# Mutating a Minibinder against a Streptococcal DUF4085 Family Protein

The target is a DUF4085 family protein from Streptococcus.

Target sequence: MKLDMETKNEEWVEIFKDMIPRDNYKIKVLLTNLADEQEIRLIGEKNRFKFSCFCYDEARFFSRELYLSAILDKEMFKKFEKDNFQNVIYEVKNSQLVRKLEYTSYYDPGTLHSQHYIIITQDSVVEILVSANSDLSISQY

Starting binder sequence: GREELRARLQEIVAQNDPSAIHEVFRLLNEADEDGNGAVPADEADLFLEALQALAAVHMAENPDTEASVEETPADEDTYRFEMVIRRKRRQ

The predicted pose of the binder on its target:
């Protein structure tokens, strides 16, 4: 059986644009196997923010240089690369990772409606797939 | 040096706070002088050991998750790393 290799192009969309001031953020990722709220904390010198969701499917961790040199599909992201990813967090529309997870996990097509987010800091990158019917929210703390 | 890196990684693993994975990847970024995401083999074994330890601790603390470390070769005798945390499927 041949897979349809013709896919929609991924599109990166800035989310929470202008809500997160520039700072030297450290990341703390609090992921549990419970139904409790999951958190990704941005801890800066002057600013503290957190992203929250109820359910995730997967989180992936990379060094920034690995991600930018070997992982990132630069055709769709040239605008943000030119700005050195000034925004901290992006949503990936038409995510190939989500589609690959559906296929390799033997789900019925379209049953895994995960939302794909990428969080980029100066030292590291975190990708998180937030489960269906869960939204990622932001707050100061 | 190598022994200083070993000591820093051992401290990060022993502390095991929520930032530990990030701190290891920050050290990876510092060790990557060429900016290509890879580190030399004799440092790579220290990073692999640290990330595998953090993955094991995460799974012990969160039994419904899987955590894994992928080491891939890059240029001659250098290696790249990715860590994945994933929820287990219910039976």
């Amino acid at each position: 059986m041949k897979l349809d290799m013709e896919t929609k192009n991924e599109e990166w969309v800035e989310i929470f644009k202008d809500m997160i001031p520039r700072d030297n953020y450290k990341i703390k990722v609090l992921l549990t196997n419970l139904a409790d709220e999951q958190e990704i904390r941005l801890i800066g010198e002057k600013n503290r923010f957190k992203f929250s969701c109820f359910c995730y499917d997967e989180a992936r961790f990379f060094s920034r240089e690995l991600y930018l040199s070997a992982i990132l599909d630069k055709e769709m992201f040239k605008k943000f690369e030119k700005d050195n990813f000034q925004n901290v967090i992006y949503e990936v529309k038409n995510s190939q990772l989500v589609r690959k997870l559906e296929y390799t996990s033997y789900y019925d097509p379209g049953t895994l409606h995960s939302q794909h987010y990428i969080i980029i800091t100066q030292d590291s990158v975190v990708e998180i797939l937030v489960s269906a019917n869960s939204d990622l929210s932001i707050s100061q703390y | 040096g190598r022994e200083e890196l070993r000591a820093r990684l051992q401290e990060i693993v022993a502390q095991n706070d929520p930032s530990a994975i990030h701190e290891v990847f920050r050290l990876l970024n510092e060790a990557d002088e060429d900016g290509n995401g890879a580190v030399p083999a004799d440092e790579a074994d220290l990073f692999l050991e640290a990330l595998q330890a953090l993955a094991a601790v995460h799974m012990a603390e969160n039994p419904d998750t899987e955590a894994s470390v992928e080491e891939t070769p890059a240029d001659e005798d250098t290696y790249r790393f990715e860590m994945v945390i994933r929820r287990k499927r219910r039976q």

Everything below is computed, not measured: the structures are models, and each verdict comes from an interface score given by a structure prediction model, not from an assay.

## Round 1: V84Y and R86E

The first round put V84Y and R86E into strand 2 of the binder. The double mutant is predicted to weaken binding, so the starting design remained the baseline. Before the change, V84 packed against the target's E58 and R60, while R86 formed a salt bridge with E58. In the variant the binder sat in a different pose, with Y84 against S139 and E86 against S137. Reversing the charge at 86 probably hurt, since a glutamate would repel E58 where the arginine had attracted it.

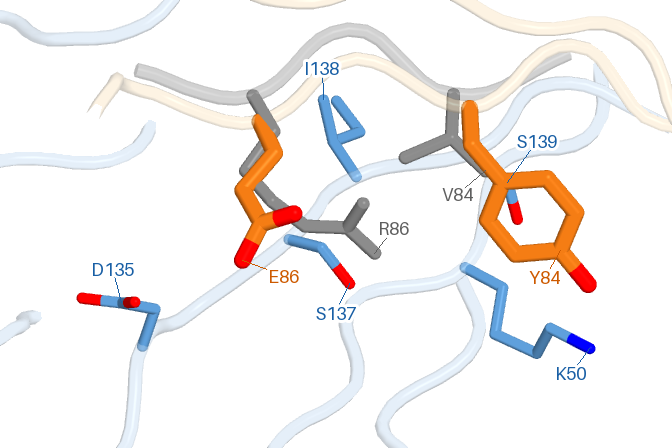
Binder mutations V84Y and R86E, with the old side chains in gray, the new ones in orange and target residues K50, D135, S137, I138 and S139 in blue; the old binder is laid onto the new pose. In every panel, a dashed line is a polar contact in that particular model; only those that persist from model to model count as bonds in the text.

## Round 2: F25A and N36H

Next came F25A in helix 2 and N36H in a loop. Together they are predicted to strengthen binding, and both were carried into a new baseline. F25 had covered the target's F61, F62 and S63; A25 kept only F61 and S63. Position 36 held the same hydrogen bond from its backbone to S69. Nearby, L28 now packed on S63, and the side chain of N29 bonded to the backbone of D123 and rested against E65. The smaller alanine may have let the helix settle closer, though the two mutations were not separated.

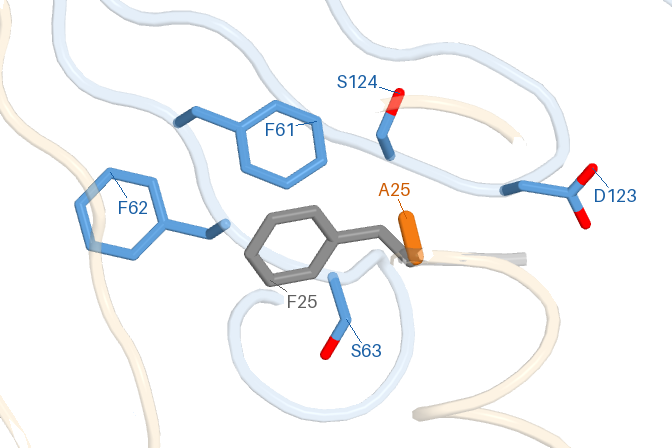
Binder mutation F25A beside target residues F61, F62, S63, D123 and S124.

## Round 3: N29S and E82D

This round shortened two polar side chains, with N29S in helix 2 and E82D in strand 2. The pair is predicted to weaken binding by a large margin, and the baseline stood. N29 had been bonding through its side chain to the backbone of the target's E65 and D123, while E82 paired with R60 and lay on F62. The model gave no trustworthy placement for the variant, so its new contacts cannot be read. Both replacements have less reach, which may have cost those polar contacts.

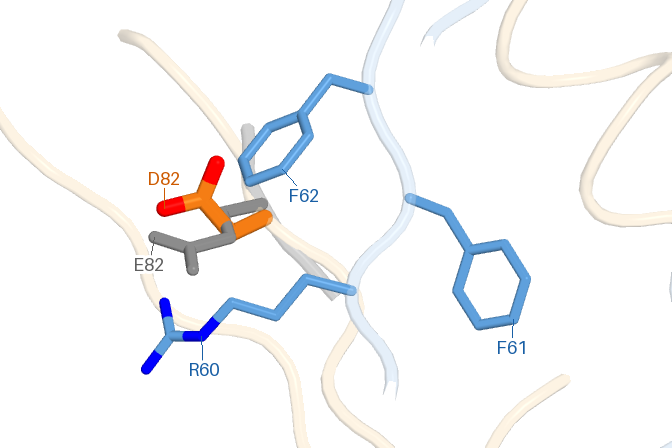
Binder mutation E82D beside target residues R60, F61 and F62.

## Round 4: I21L and A25F

Both mutations here, I21L and A25F, fell in helix 2. By the score the variant was inferior to the baseline, which was kept. I21 had touched the target's L30 and F61, and L21 held only F61. F25 recovered the contact with F62 that A25 lacked, and P18 and D64 of the binder picked up K28 and N33. More contact did not bring a better score. The bulk of phenylalanine may simply be awkward at 25, but I21L could share the blame.

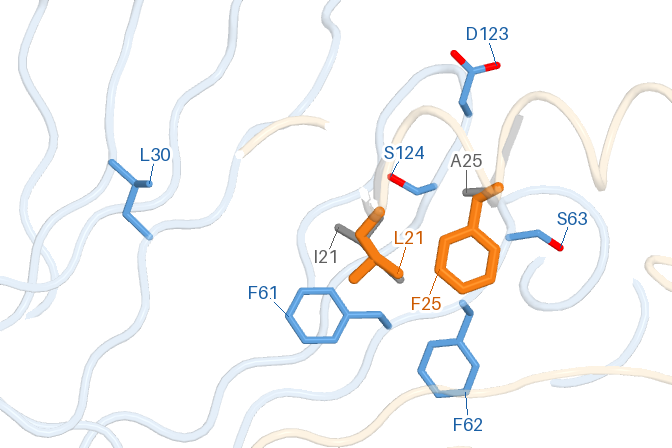
Binder mutations I21L and A25F beside target residues L30, F61, F62, S63, D123 and S124.

## Round 5: G37K and H58V

G37K changed a loop and H58V the third helix. The combination was far inferior by the score, leaving the baseline as it was. The backbone of G37 had formed a hydrogen bond with the target's S69, whereas H58 made only marginal contact with Y56. Again the variant could not be placed with confidence. A long, charged lysine in place of glycine may have crowded the loop where it meets S69, and H58V seems the less likely cause, given how little H58 touched.

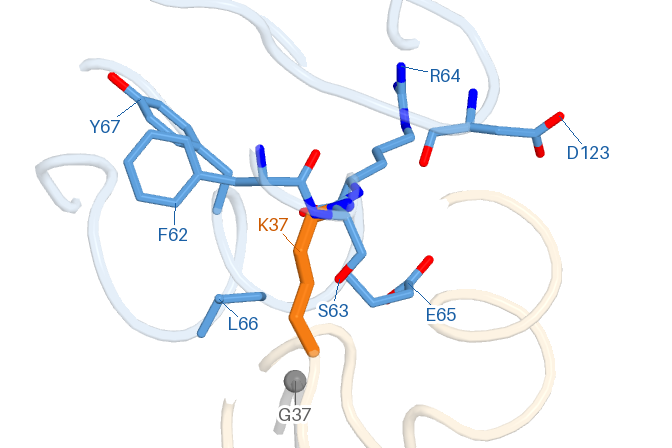
Binder mutation G37K near target residues F62, S63, R64, E65, L66, Y67 and D123, with the variant laid onto the earlier design's pose.

## Round 6: I85V and R87Y

Two neighbors in strand 2 changed, through I85V and R87Y. Binding is predicted to weaken greatly, and neither mutation was kept. V85 preserved the backbone pairing with the target's A59 and packed on both Y56 and F61. Y87 kept its backbone pairing with D57 but moved its side chain from Y56 to N33, and the binder's R89 let go of Y106. The loss may come from giving up arginine's positive charge at 87, since the contacts at 85 look intact.

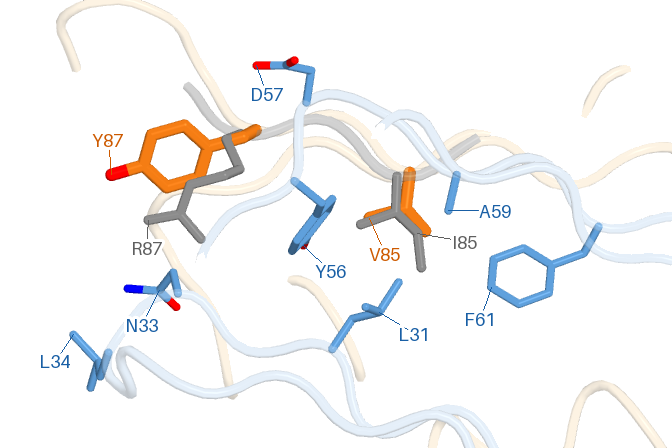
Binder mutations I85V and R87Y beside target residues L31, N33, L34, Y56, D57, A59 and F61.

## Round 7: A25F and M83I

A25F returned, this time with M83I in strand 2. The result was again inferior by the score, now by a wide margin, and the baseline held. F25 once more covered the target's F61, F62 and S63. I83 kept both the backbone pairing with F61 and the packing on its ring. Elsewhere, L28 lost S63, and N29 lost its bond to the backbone of E65. A large ring at 25 may push the helix away from these partners, though M83I cannot be cleared.

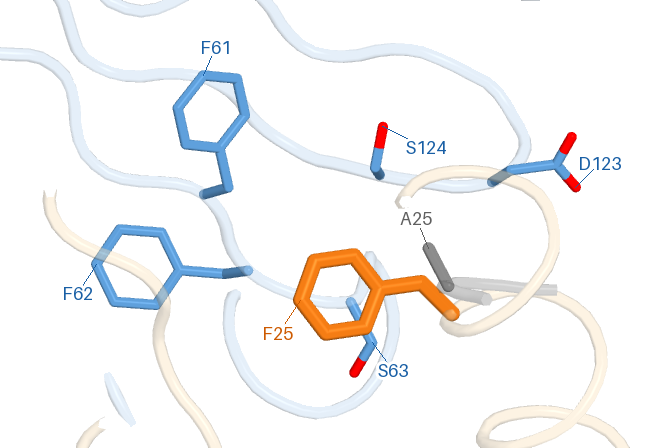
Binder mutation A25F beside target residues F61, F62, S63, D123 and S124.

## Round 8: M83K and R87Y

Strand 2 was altered at two places, by M83K and R87Y. The variant is predicted to bind much more weakly, so the baseline did not move. M83 had packed on the target's F61 and paired with its backbone; R87 had lain on Y56 and paired with D57. No reliable pose emerged for the variant. Swapping a greasy methionine for a charged lysine against an aromatic ring is a plausible cause, with R87Y a second suspect after its earlier appearance.

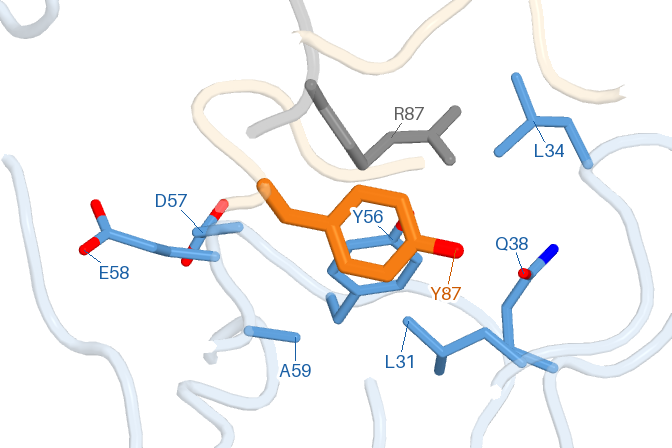
Binder mutation R87Y near target residues L31, L34, Q38, Y56, D57, E58 and A59, with the variant laid onto the earlier design's pose.

## Round 9: I21V and E82S

I21V trimmed helix 2 while E82S shortened a side chain in strand 2. The score hardly moved, so binding is predicted to stay about the same, and the baseline was retained. V21 touched the target's F61 but no longer L30. S82 gave up the salt bridge with R60 yet still lay against F62. The side chain of S19 exchanged its packing on K28 for a hydrogen bond to the backbone of L30. The salt bridge at 82 therefore seems dispensable, at least in this company.

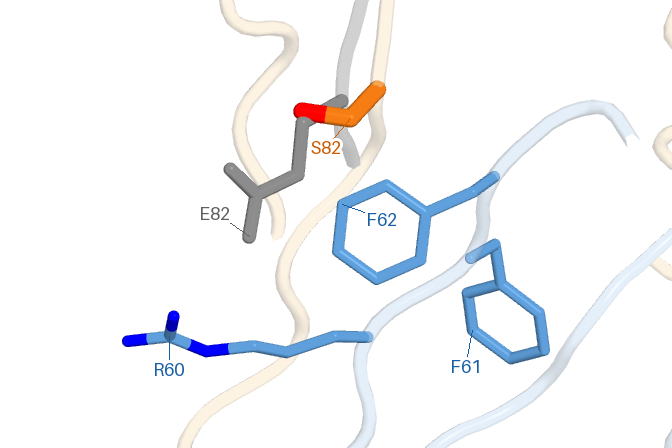
Binder mutation E82S beside target residues R60, F61 and F62.

## Round 10: P73Q and E82Y

P73Q altered strand 1 and E82Y strand 2. This variant was superior by the score and became the new baseline, with both mutations carried forward. Position 73 made no steady contact with the target before or after. Y82 dropped the salt bridge with R60 but packed on both F62 and L66. In the same model, P18 gained contacts with K28, V29 and L30. An aromatic ring suits the greasy surface of F62 and L66, which probably explains much of the gain.

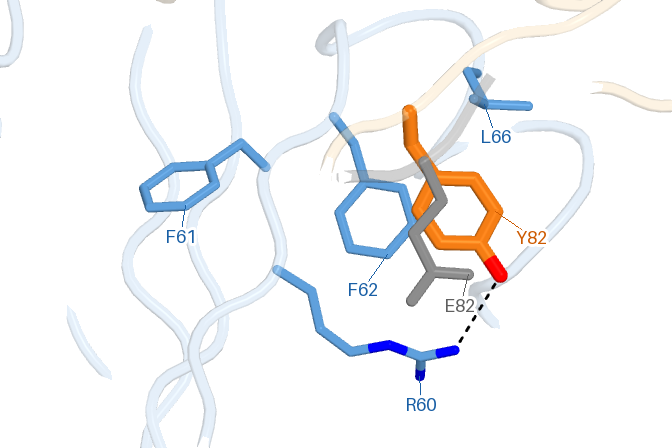
Binder mutation E82Y beside target residues R60, F61, F62 and L66.

## Round 11: A25K and R90Y

A25K placed a charge in helix 2, and R90Y changed the tail beyond strand 2. The pair is predicted to weaken binding severely, and the baseline was unchanged. A25 had rested on the target's S63 and S124; K25 touched F61 and S124. Residue 90 had no steady contact either way. P18 lost its hold on K28, V29 and L30, while H22 moved to K28 and V29. A long charged chain appears ill suited to the space at 25.

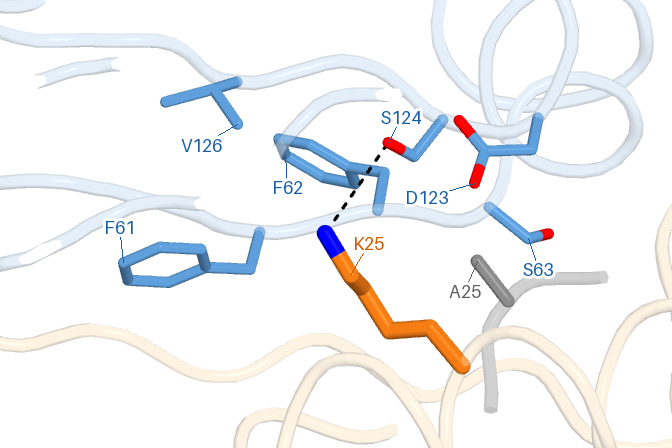
Binder mutation A25K beside target residues F61, F62, S63, D123, S124 and V126.

## Round 12: H22M and I85M

Methionine entered twice, as H22M in helix 2 and I85M in strand 2. The outcome was close to a tie, and the baseline was retained. H22 had packed on the target's K26, I27 and D123, with side-chain hydrogen bonds to the backbone of I27 and to D123 and S124. M22 traded these for nonpolar packing on I27, V29, F61 and V126. M85 kept its pairing with A59 and its contact with F61 but lost Y56. Greasy contacts may have offset the lost polar ones.

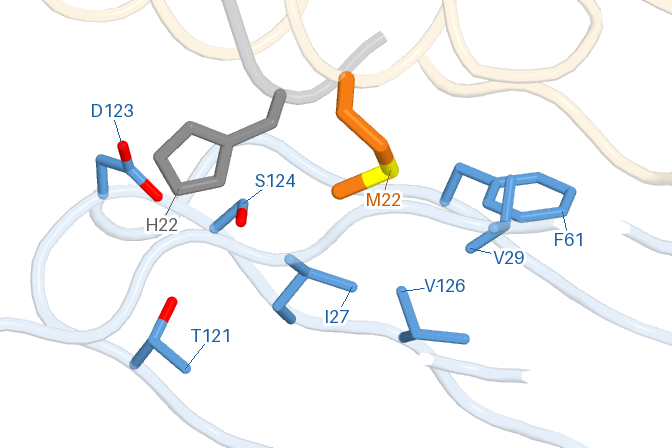
Binder mutation H22M beside target residues I27, V29, F61, T121, D123, S124 and V126.

## Round 13: P18R and D64L

Two loops were changed, by P18R and D64L. Predicted binding was essentially level, so the baseline carried on. R18 kept everything P18 had: packing on the target's K28 and L30, and backbone pairing with V29. L64 still packed on N33 and added a hydrogen bond from its own backbone to that residue. Since the contacts barely changed, a flat score is unsurprising.

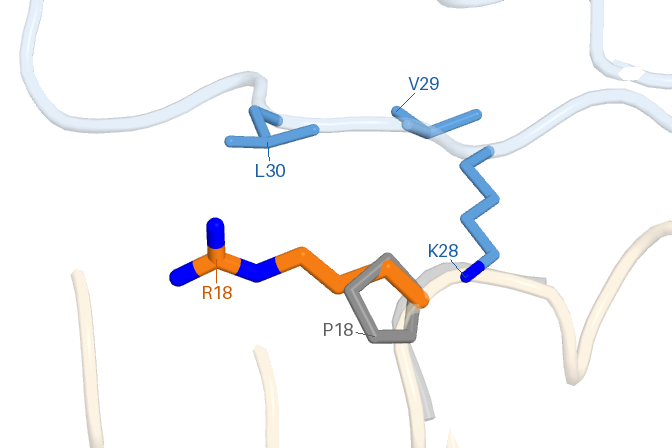
Binder mutation P18R beside target residues K28, V29 and L30.

## Round 14: H36N and M83I

H36N restored the original loop residue, and M83I changed strand 2 again. The variant was inferior by the score, and the baseline survived. N36 made the same backbone hydrogen bond to the target's S69 as H36, and I83 matched M83 in its pairing and packing with F61. What changed was P18, which lost K28, V29 and L30, and R87, which gained Y56. The direct contacts do not explain the drop.

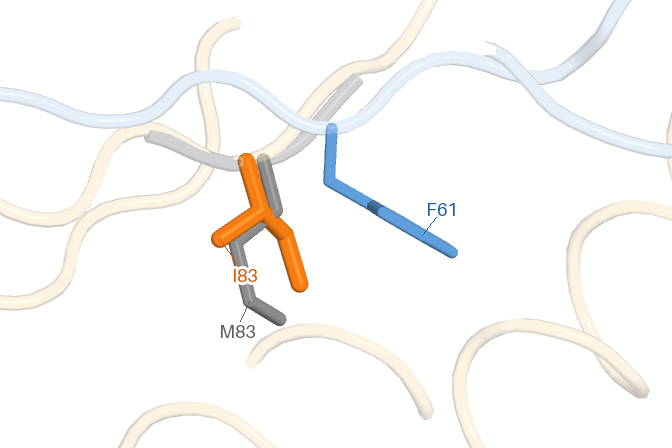
Binder mutation M83I beside target residue F61.

## Round 15: D32Y and R87I

D32Y altered a loop, and R87I strand 2. Together they are predicted to weaken binding by a large margin, so the baseline stayed put. D32 had sat near the like-charged E65 of the target, and Y32 had no steady contact. I87 packed on L34 and Y56, but the backbone pairing with D57 vanished, replaced by a bond from its backbone to Y106. Removing an unfavorable charge at 32 did not rescue the design; the lost pairing at 87 may matter more.

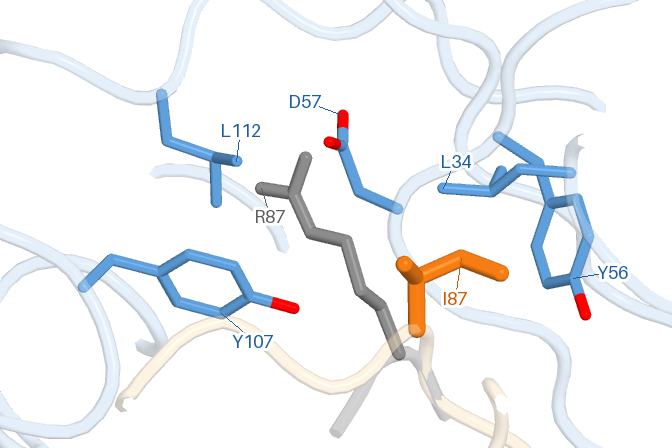
Binder mutation R87I beside target residues L34, Y56, D57, Y107 and L112.

## Round 16: H58Q and N62D

H58Q in helix 3 and N62D in a nearby loop were tried together. The score put the variant level with the baseline, which was not replaced. Q58 gained a side-chain hydrogen bond to the backbone of the target's L31, which H58 had only grazed. D62 packed on T32 and N33 and bonded to the backbone of N33. Meanwhile P18 lost K28, V29 and L30. The new polar contacts may have been offset by that loss.

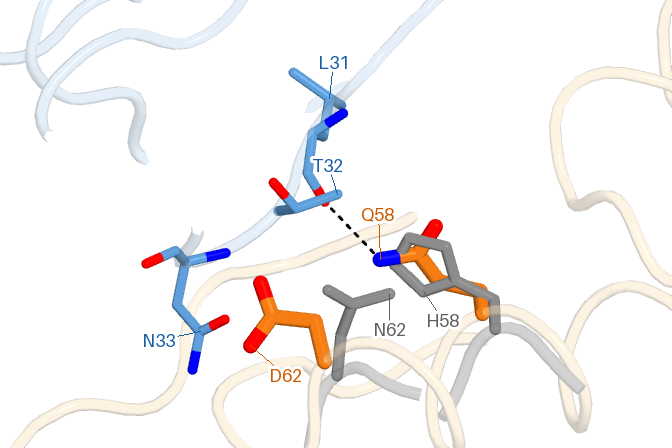
Binder mutations H58Q and N62D beside target residues L31, T32 and N33.

## Round 17: L28R and G35I

L28R put a charge in helix 2, and G35I added bulk in the loop after it. The variant was far inferior by the score, and the baseline remained. L28 had packed on the target's S63, and G35 had brushed E65 and S69; neither replacement made steady contact. The pose shifted, P18 lost its partners, and R86 came close to R60, where like charges repel. Long or bulky side chains may not fit along this edge, but the two changes cannot be told apart.

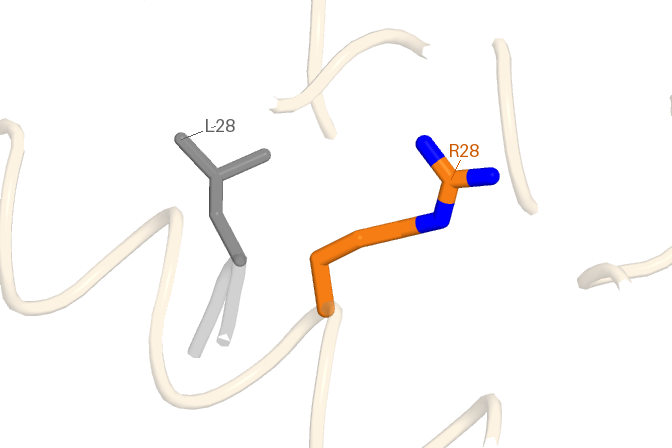
Binder mutation L28R, with the old binder laid onto the new pose and no target residue close enough to draw.

## Round 18: A25R and R86H

A25R tested helix 2 once more, alongside R86H in strand 2. Binding is predicted to weaken greatly, and the baseline was untouched. R25 gained plenty: a side-chain hydrogen bond to the backbone of the target's F61, and packing on F61, F62 and S63. H86 still lay on E58 but lost the salt bridge. R26 also came near the like-charged K26. The bulk at 25 and the missing charge pair at 86 are both reasonable suspects.

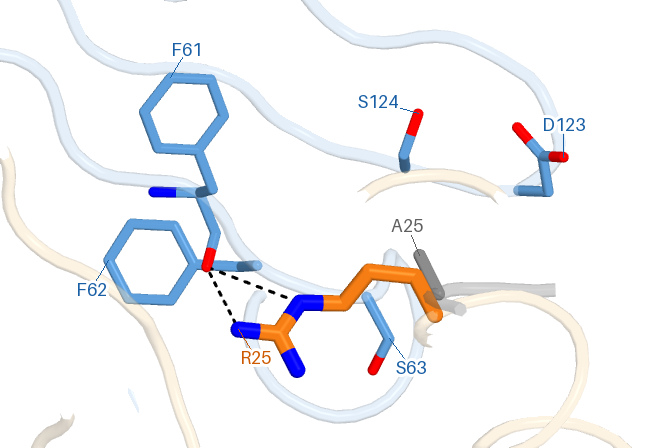
Binder mutation A25R beside target residues F61, F62, S63, D123 and S124.

## Round 19: G35K and R89Q

G35K and R89Q changed two loop positions. The variant came out about equal by the score, so the baseline was left alone. K35 packed on the target's E65, an oppositely charged partner. Q89 grazed Y106 and Y107, much as R89 had grazed S105 and Y106. P18 lost K28 and L30 but touched V29. Position 89 sits at the margin of the interface, which may be why its change counted for little.

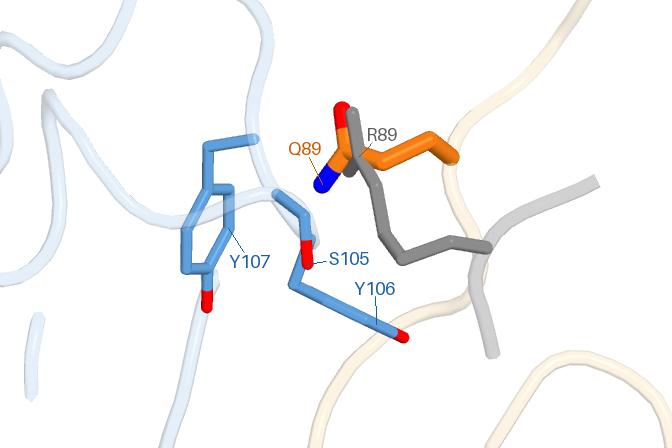
Binder mutation R89Q beside target residues S105, Y106 and Y107.

## The final design

The best design overall was the Round 10 variant, which carries F25A, N36H, P73Q and E82Y. It is predicted to bind far more strongly than the starting design.

Final binder sequence: GREELRARLQEIVAQNDPSAIHEVARLLNEADEDGHGAVPADEADLFLEALQALAAVHMAENPDTEASVEETQADEDTYRFYMVIRRKRRQ

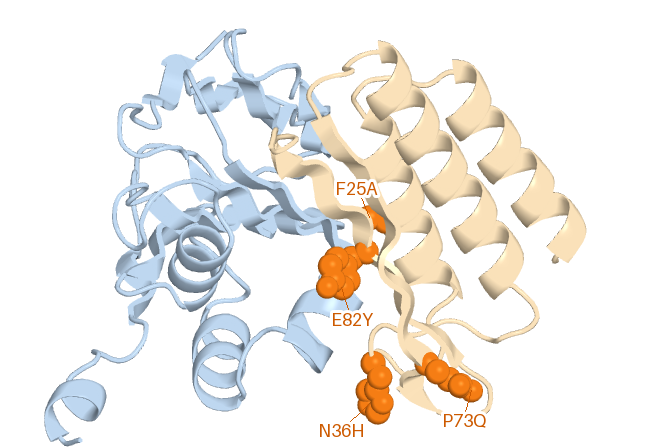
The whole final complex, with the target in pale blue, the binder in pale orange and the side chains that differ from the start as orange spheres.

## What this target wants from a binder

The predictions favor a binder that lays strand 2 along the target's strand from D57 to F61 and rests helix 2 beside it. In that helix, position 25 wants a small side chain: phenylalanine, lysine and arginine all appeared there in losing pairs, even when they touched more of the target. L28 and N29 are best left alone, the first nonpolar and the second able to bond to the backbone of E65 and D123, although each was tested only once and in company.

In strand 2, position 82 favors an aromatic ring over F62 and L66, and the salt bridge with R60 looks optional. M83 is the safest choice over F61, as isoleucine and lysine both sat in losing pairs. Position 86 seems to want a positive charge facing E58, and R87 should stay, since tyrosine and isoleucine each accompanied large losses.

Some positions are forgiving. P18R, H22M, H58Q, N62D, D64L and R89Q all left the score about level, and P18's contacts came and went without settling the outcome. What the predictions warn against is bulk or charge at 25, a negative charge at 86, and counting contacts as if each were a gain. Because every round changed two residues, these remain likely lessons, not proven ones.